# Fitting a minibinder to UDP-glucose 4-epimerase

Our starting design was a 67-residue minibinder with three helices, the second and third of which lay against loops and strands of its target, UDP-glucose 4-epimerase.

Here is the starting binder: PRYLSLAQLREAFERLYREAEDEGVRRVVRRALDALDEMEREGYEVDQEMINDLNQGYMLLREKGLQ

And here is the target: MSLAVPARILATPEAEAWIERLRAKHGDLMFHQSGGCCDGSAPMCFCAGEFRVGGQDVLLGTLTGDTQVWIGAAQFEYWRHTQVTIDVVPGRGSGMSLEAPEGVRFIIRSRVFSDAEAEALAAAGEPRRGDAPPGNESR

This is the structural model for those sequences.
């Protein structure tokens, strides 16, 4: 049984390369997977800070270049048992996402965590929310 | 229908751009509008999946931009 907490978010080598390319062009990035709709919605890639996160947003983790990946809290309840991998395929994204002019589209792939992985994640506690209070420093 | 057509999405994004207070939201909405113009110029065939993604993104951006 692994002692390490598994990552909730990964990227394929191809997606990592595109993240680095986009970072060179646009600066620091972030992803947001919209909550509350059908499975398989594409994640959106923004400049860091373009999309404001708050109490309805959960941090899945961080990819290359300190790229944060956020998801809606309702959507997270659906995804919490799965490891999400950002991949990239040819084709145009929606235009709200930074990769769209490049002729590629980020997509989500997923797998279910093993029981051991799920136990490790449970022991690690809940992921950060976008509105985590700043005033609890002494705890 | 619950989702907007492509023409309705353009109108909705234009309205959101004018009304949104958040500069990040305004920038992303502008990017979406520019992409819609570009797709139209190129004759790009917008499928239902992209229309669904645009609807979902619009609703998310509207929520954030009108708070």
């Amino acid at each position: 049984m692994s002692l390490a907490v598994p990552a909730r978010i990964l990227a394929t080598p191809e997606a990592e390369a595109w993240i680095e390319r986009l970072r060179a062009k646009h600066g620091d990035l972030m992803f947001h997977q919209s909550g509350g709709c059908c499975d398989g919605s594409a994640p959106m890639c923004f400049c860091a800070g373009e999309f404001r996160v708050g109490g309805q947003d959960v941090l899945l983790g961080t990819l290359t270049g300190d790229t944060q990946v956020w998801i809606g809290a309702a959507q997270f309840e659906y995804w919490r048992h799965t490891q999400v991998t950002i991949d990239v395929v040819p084709g145009r994204g929606s235009g709200m996402s930074l990769e769209a002019p490049e002729g590629v589209r980020f997509i989500i792939r997923s797998r279910v965590f093993s029981d051991a992985e799920a136990e490790a994640l449970a022991a690690a506690g809940e992921p950060r929310r976008g509105d985590a209070p700043p005033g609890n420093e002494s705890r | 229908p619950r989702y907007l057509s492509l023409a309705q999405l353009r109108e909705a994004f234009e309205r959101l751009y004018r009304e949104a207070e958040d500069e990040g939201v305004r920038r992303v909405v502008r990017r979406a509008l520019d992409a819609l113009d570009e797709m139209e110029r190129e004759g790009y065939e917008v499928d239902q999946e992209m229309i669904n993604d645009l609807n979902q993104g619009y609703m998310l951006l509207r929520e954030k931009g009108l708070q």

The binder's Phe13, Val28 and Leu61 gathered around target Met96, while its Leu60, Leu61 and Lys64 leaned on target Phe51. Salt bridges surrounded this hydrophobic patch, joining Asp22 to target Arg52, Arg27 and Arg31 to target Glu50, Glu42 to target Arg92, and Lys64 to target Asp57.

All structures and effects here came from computation, and none from experiment. We will compare each mutant with the template, meaning the best design up to that point. Residues belong to the binder unless assigned to the target.

## 1. M39T and Q56H

Met39 rested against target Arg92, and Gln56 grazed the target's Ser34, Gly35 and Ser41. Relative to the template, this mutant was predicted to bind far worse. No reliable bound arrangement emerged, so we have no new contacts to tell us which swap mattered.

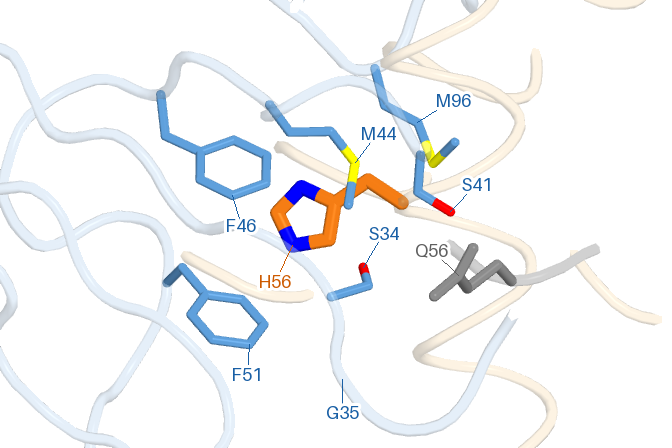
Q56H, laid onto the template's pose, with the old side chain gray, the new one orange, and target residues including Ser34, Gly35 and Ser41 blue. In every panel, a dashed line is a polar contact in that particular model; the text goes by what most predictions agree on, which may be fewer bonds.

## 2. L16F and M39Y

Leu16 had no lasting contact with the target, while Met39 lay against target Arg92. Together the swaps were predicted to roughly preserve affinity, and the template stayed. Tyr39 still touched target Arg92 and added a hydrogen bond to the backbone of target Gly93. The ring apparently fitted, though extra contacts here and elsewhere brought no clear benefit.

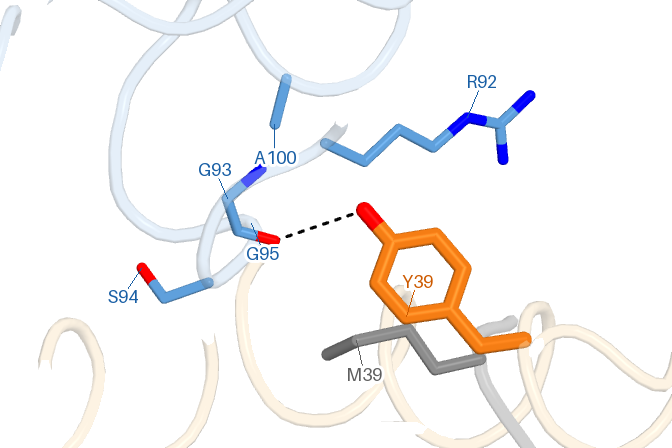
M39Y beside the target's Arg92, Gly93 and Ser94.

## 3. E42D and L60K

Glu42 paired with target Arg92, and Leu60 touched the target's Ser34 and Phe51. With these swaps, the binder was expected to hold on much as before, and neither was kept. Asp42 retained the salt bridge, and Lys60 retained leucine's partners, perhaps because its hydrocarbon stem could stand in for a nonpolar side chain.

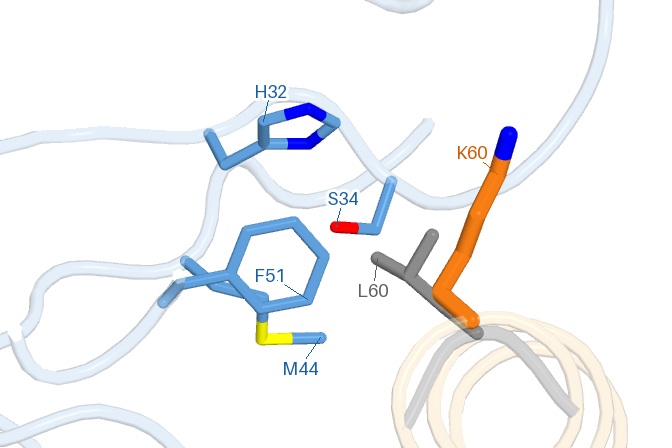
L60K near the target's His32, Ser34 and Phe51.

## 4. G24N and R31W

Gly24 only brushed target Glu50. Arg31 formed a salt bridge with that glutamate, touched target Gly95 and hydrogen-bonded to the backbone of target Met96. The prediction was a much poorer binder, with no dependable placement on the target. Tryptophan cannot replace arginine's charge, which is a plausible cause, although G24N may have contributed.

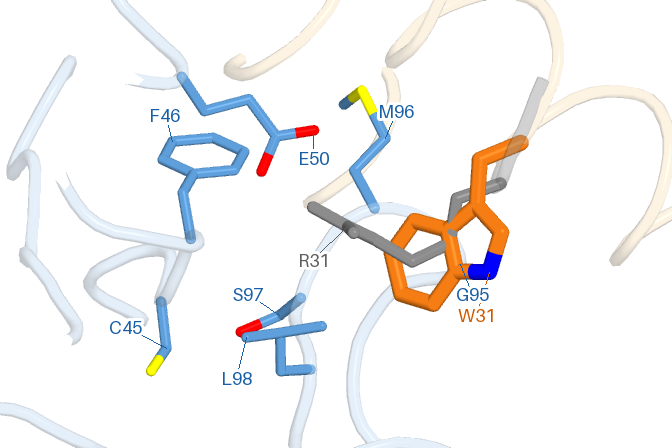
R31W with the target's Glu50, Gly95 and Met96.

## 5. M39Y and E42D

Met39 and Glu42 both engaged target Arg92, one through packing and one through charge. Placed in the template, the swaps shifted predicted binding sharply for the worse, and the bound geometry was uncertain. Each had been tolerated in other company, so changing both neighbours of that arginine at once may have been too much.

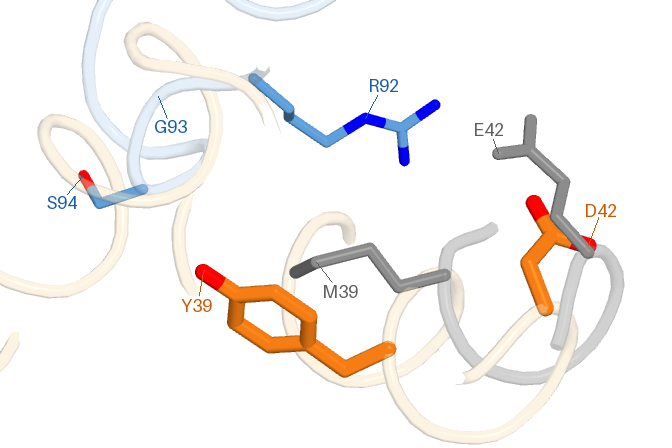
M39Y and E42D, overlaid on the template's pose, by the target's Arg92, Gly93 and Ser94.

## 6. M39Y, D53S and K64Y

Met39 contacted target Arg92, and Asp53 skimmed the target's Ala42, Ser94 and Met96. Lys64 lay on target Phe51 and paired with target Asp57. The computed effect on binding was severely detrimental. Without a trustworthy complex, losing the lysine's charge was only one possible explanation.

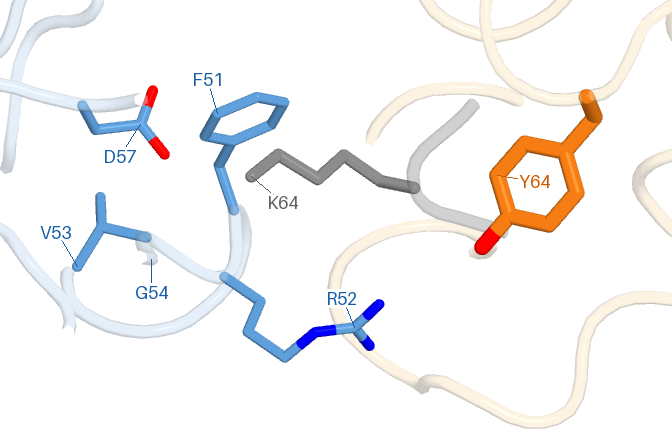
K64Y, overlaid on the template's pose, near the target's Phe51, Arg52 and Asp57.

## 7. E42K and L60V

Glu42 was bridged to target Arg92, while Leu60 sat against the target's Ser34 and Phe51. Against the template, this pair was predicted to bind worse. Val60 kept both partners, but Lys42 found no stable contact, and Leu61 came away from target Met96. Putting a positive charge near an arginine was a likely cost, though the smaller valine may also have mattered.

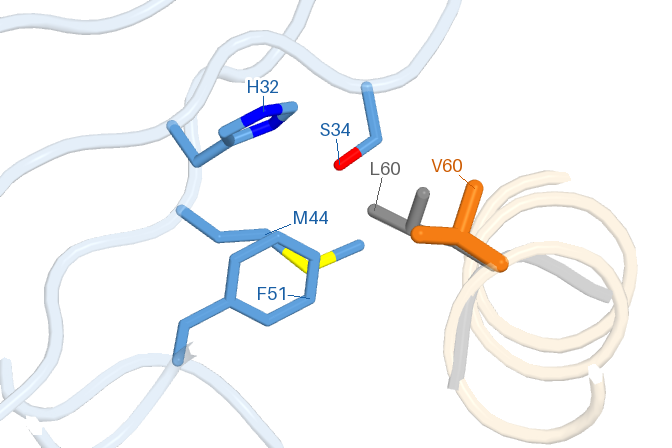
L60V beside the target's His32, Ser34 and Phe51.

## 8. P1Q and M59Y

Neither Pro1, at the amino terminus, nor Met59, in the third helix, touched the target consistently. The swaps were predicted to enhance affinity, and this mutant became the template. The new residues made no steady contact either, although Glu49 now reached target Arg105. The contacts offered no direct explanation for the gain.

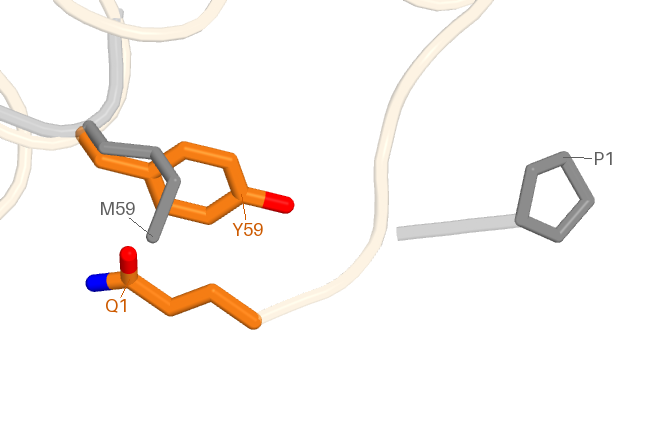
P1Q and M59Y, with the old binder laid onto the new pose and no target residue close enough to draw.

## 9. V28I and L54M

Val28 nestled among the target's Phe46, Glu50 and Met96, and Leu54 touched target Ser94. With these swaps, the binder was expected to bind more avidly, and both entered the template. Ile28 kept valine's partners, Met54 settled against target Met96, and Lys64 gained a hydrogen bond to the backbone of target Arg52. A slightly larger branched residue and a flexible methionine probably filled the hydrophobic patch better, though we cannot divide the credit.

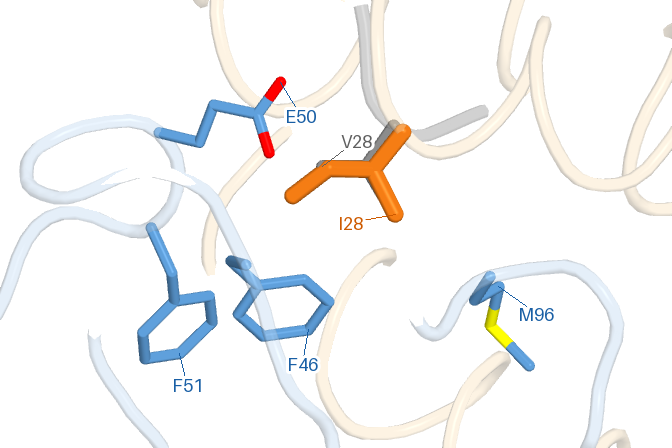
V28I among the target's Phe46, Glu50, Phe51 and Met96.

## 10. I28V, M54F and K64Y

Ile28 and Met54 both met target Met96, while Lys64 engaged the target's Phe51, Asp57 and Arg52 backbone. This mutant was modelled as a far weaker binder. Val28 and Phe54 still reached target Met96, but Tyr64 exchanged the salt bridge to target Asp57 for a hydrogen bond and lost the backbone link. Weaker electrostatics, altered packing or both could have been responsible.

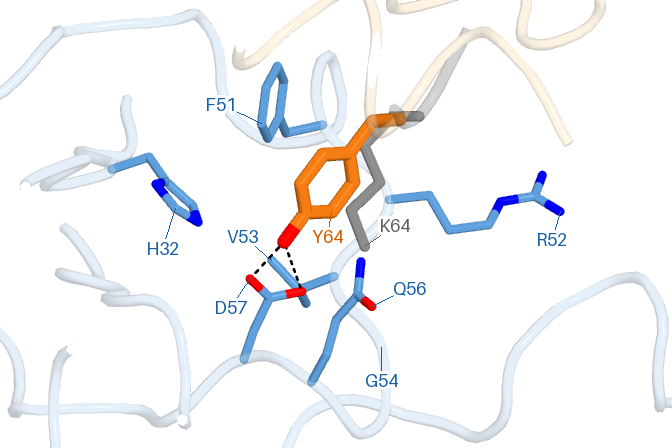
K64Y with the target's Phe51, Arg52 and Asp57.

## 11. E45T, E49Q and G65A

Glu49 touched target Arg105, whereas Glu45, in a loop, and Gly65, late in the third helix, had no regular target partner. The swaps shifted predicted binding favorably, and all three joined the template. Gln49 stayed against target Arg105, Lys64's backbone gained a hydrogen bond to target Arg52, and Gln67 gained one to target Gln56. Alanine favors helices more than glycine does and may have steadied this end of the binder, but it was not tested alone.

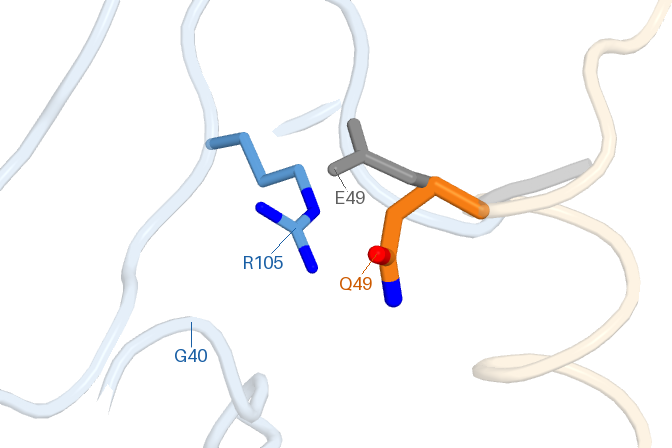
E49Q near the target's Gly40 and Arg105.

## 12. A32I and D53L

Ala32 lightly touched the target's Gly95 and Met96, and Asp53 by now formed a salt bridge with target Arg105. The predicted effect on binding was strongly detrimental. Ile32 pressed against alanine's former neighbours and Leu53 met target Ala42, but the bridge vanished, Gln49 left target Arg105, and Met54 left target Met96. Lost charge pairing and crowding were both plausible causes.

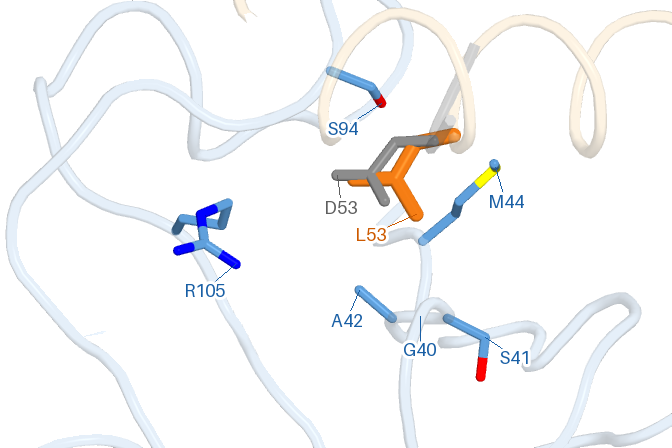
D53L beside the target's Ala42, Ser94 and Arg105.

## 13. I28T and A32N

Ile28 contacted the target's Phe46, Glu50 and Met96, while Ala32 just reached the target's Gly95 and Met96. Relative to the template, the mutant was computed to bind much worse. Asn32 hydrogen-bonded to the backbone of target Gly95, but Arg31 and Ala35 lost their packing on that loop, and Thr28 lost target Glu50. Polar groups pay a price for shedding water, which this hydrophobic patch probably did not repay.

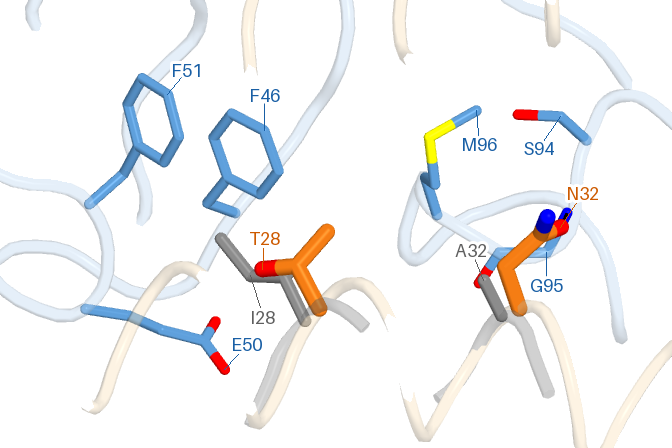
I28T and A32N with the target's Phe46, Glu50, Gly95 and Met96.

## 14. D22I, R27Y and L60W

Asp22 paired with target Arg52 and Arg27 with target Glu50, while Leu60 now touched the target's His32 and Phe51. The swaps were predicted to reduce affinity greatly. Trp60 spread onto the target's Ser34 and Phe46 as well, but both salt bridges disappeared, as did Glu42's with target Arg92. Broader packing apparently could not make up for them.

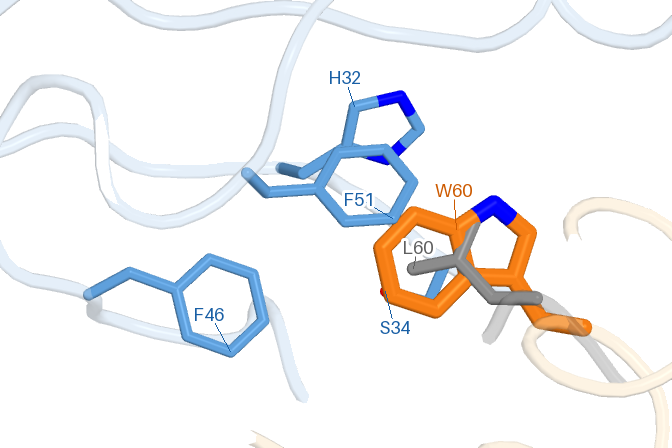
L60W among the target's His32, Ser34, Phe46 and Phe51.

## 15. F13I and E63L

Phe13 reached from the first helix to target Met96, and Glu63 grazed target Gln56. With these swaps, the binder was expected to bind about as before, so the template stood. Leu63 had no persistent contact, and nearby packing rearranged, but Ile13 still met target Met96. An aromatic ring therefore seemed dispensable there.

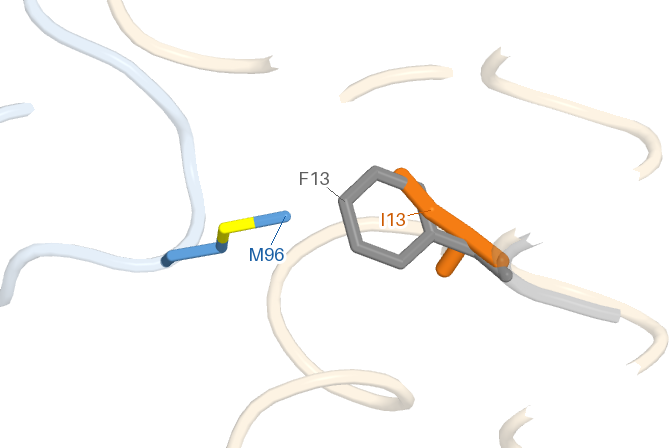
F13I next to target Met96.

## 16. I28V and K64Y

Ile28 sat in the hydrophobic patch, and Lys64 held the target's Phe51, Arg52 and Asp57. The prediction was a far poorer binder. Val28 kept isoleucine's partners and added target Phe51. Tyr64 lost target Arg52 and offered target Asp57 only a hydrogen bond, while Gln67 released target Gln56. This suggested that the drop in mutant 10 did not require M54F, but left these two swaps unseparated.

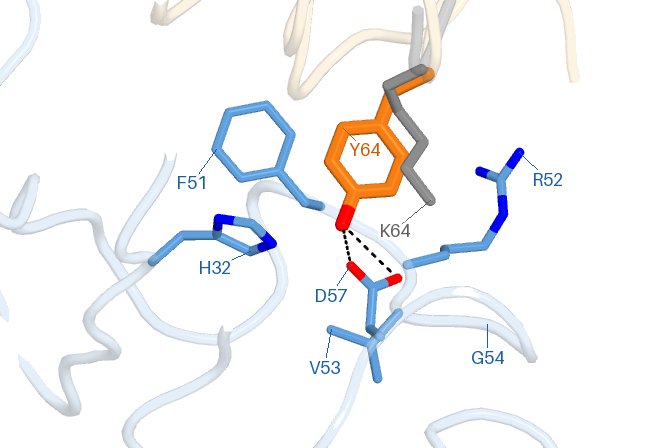
K64Y beside the target's Phe51, Arg52 and Asp57.

## 17. V25I, I28V and V29A

Along the second helix, Val25 brushed target Glu50, Ile28 met the target's Phe46, Glu50 and Met96, and Val29 had no steady target partner. The swaps shifted modelled binding very unfavorably. Val28 kept the same neighbours, but Arg31 slipped off target Gly95 and Met54 off target Met96. Trimming adjacent side chains may have loosened both the interface and the binder's own packing.

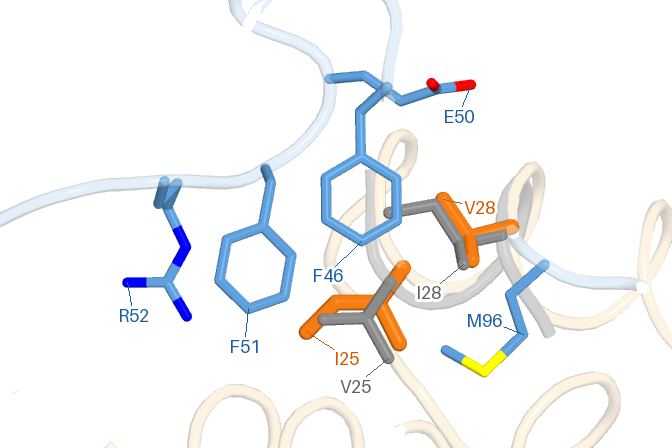
I28V and V25I near the target's Phe46, Glu50 and Met96.

## 18. R27E and E42D

Arg27 formed a salt bridge with target Glu50, as did Glu42 with target Arg92. The computed effect on binding was detrimental, and both bridges were gone. Glu27 presumably suffered from facing a like charge. The shorter Asp42 had kept its bridge in mutant 3, so its reach may have been marginal.

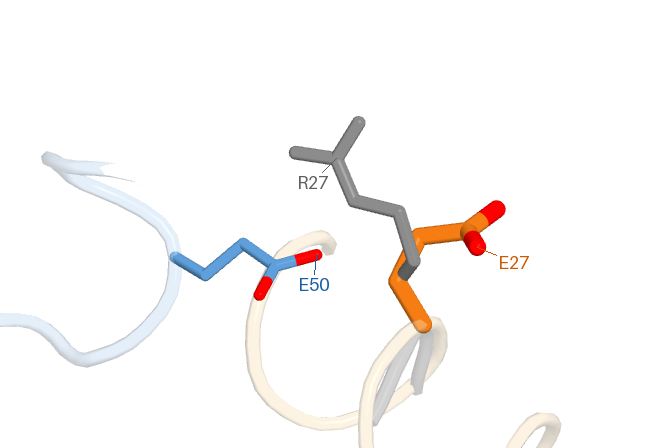
R27E beside target Glu50.

## What the target wanted

The best design was mutant 11, carrying P1Q, V28I, E45T, E49Q, L54M, M59Y and G65A. It was predicted to bind far better than the start, with a confidently modelled interface.

Here is its sequence: QRYLSLAQLREAFERLYREAEDEGVRRIVRRALDALDEMEREGYTVDQQMINDMNQGYYLLREKALQ

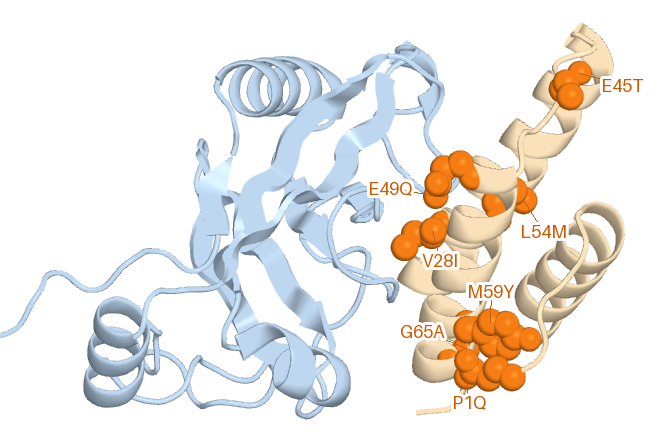
The whole final complex, with the target pale blue, the binder pale orange, and side chains that differ from the start as orange spheres.

The predictions favored a snug hydrophobic centre, with Phe13, Ile28, Met54 and Leu61 around target Met96, and Leu60 and Leu61 on target Phe51. Position 13 tolerated isoleucine and position 60 lysine. Every mutant that shrank Ile28 or enlarged Ala32 fared much worse, although always alongside other swaps.

Around that centre, they favored complementary charges: basic side chains at 27 and 31 for target Glu50, lysine at 64 for target Asp57, and acids at 22, 42 and 53 for the target's Arg52, Arg92 and Arg105, respectively. Glutamate looked safer than aspartate at 42. Positions outside the interface also appeared in improved mutants and deserve attention.

The predictions argued against reversing those charges, trading them for bulky uncharged residues, or putting polar groups at 28 and 32. They favored modest refinements of the hydrophobic fit that left the surrounding salt bridges intact.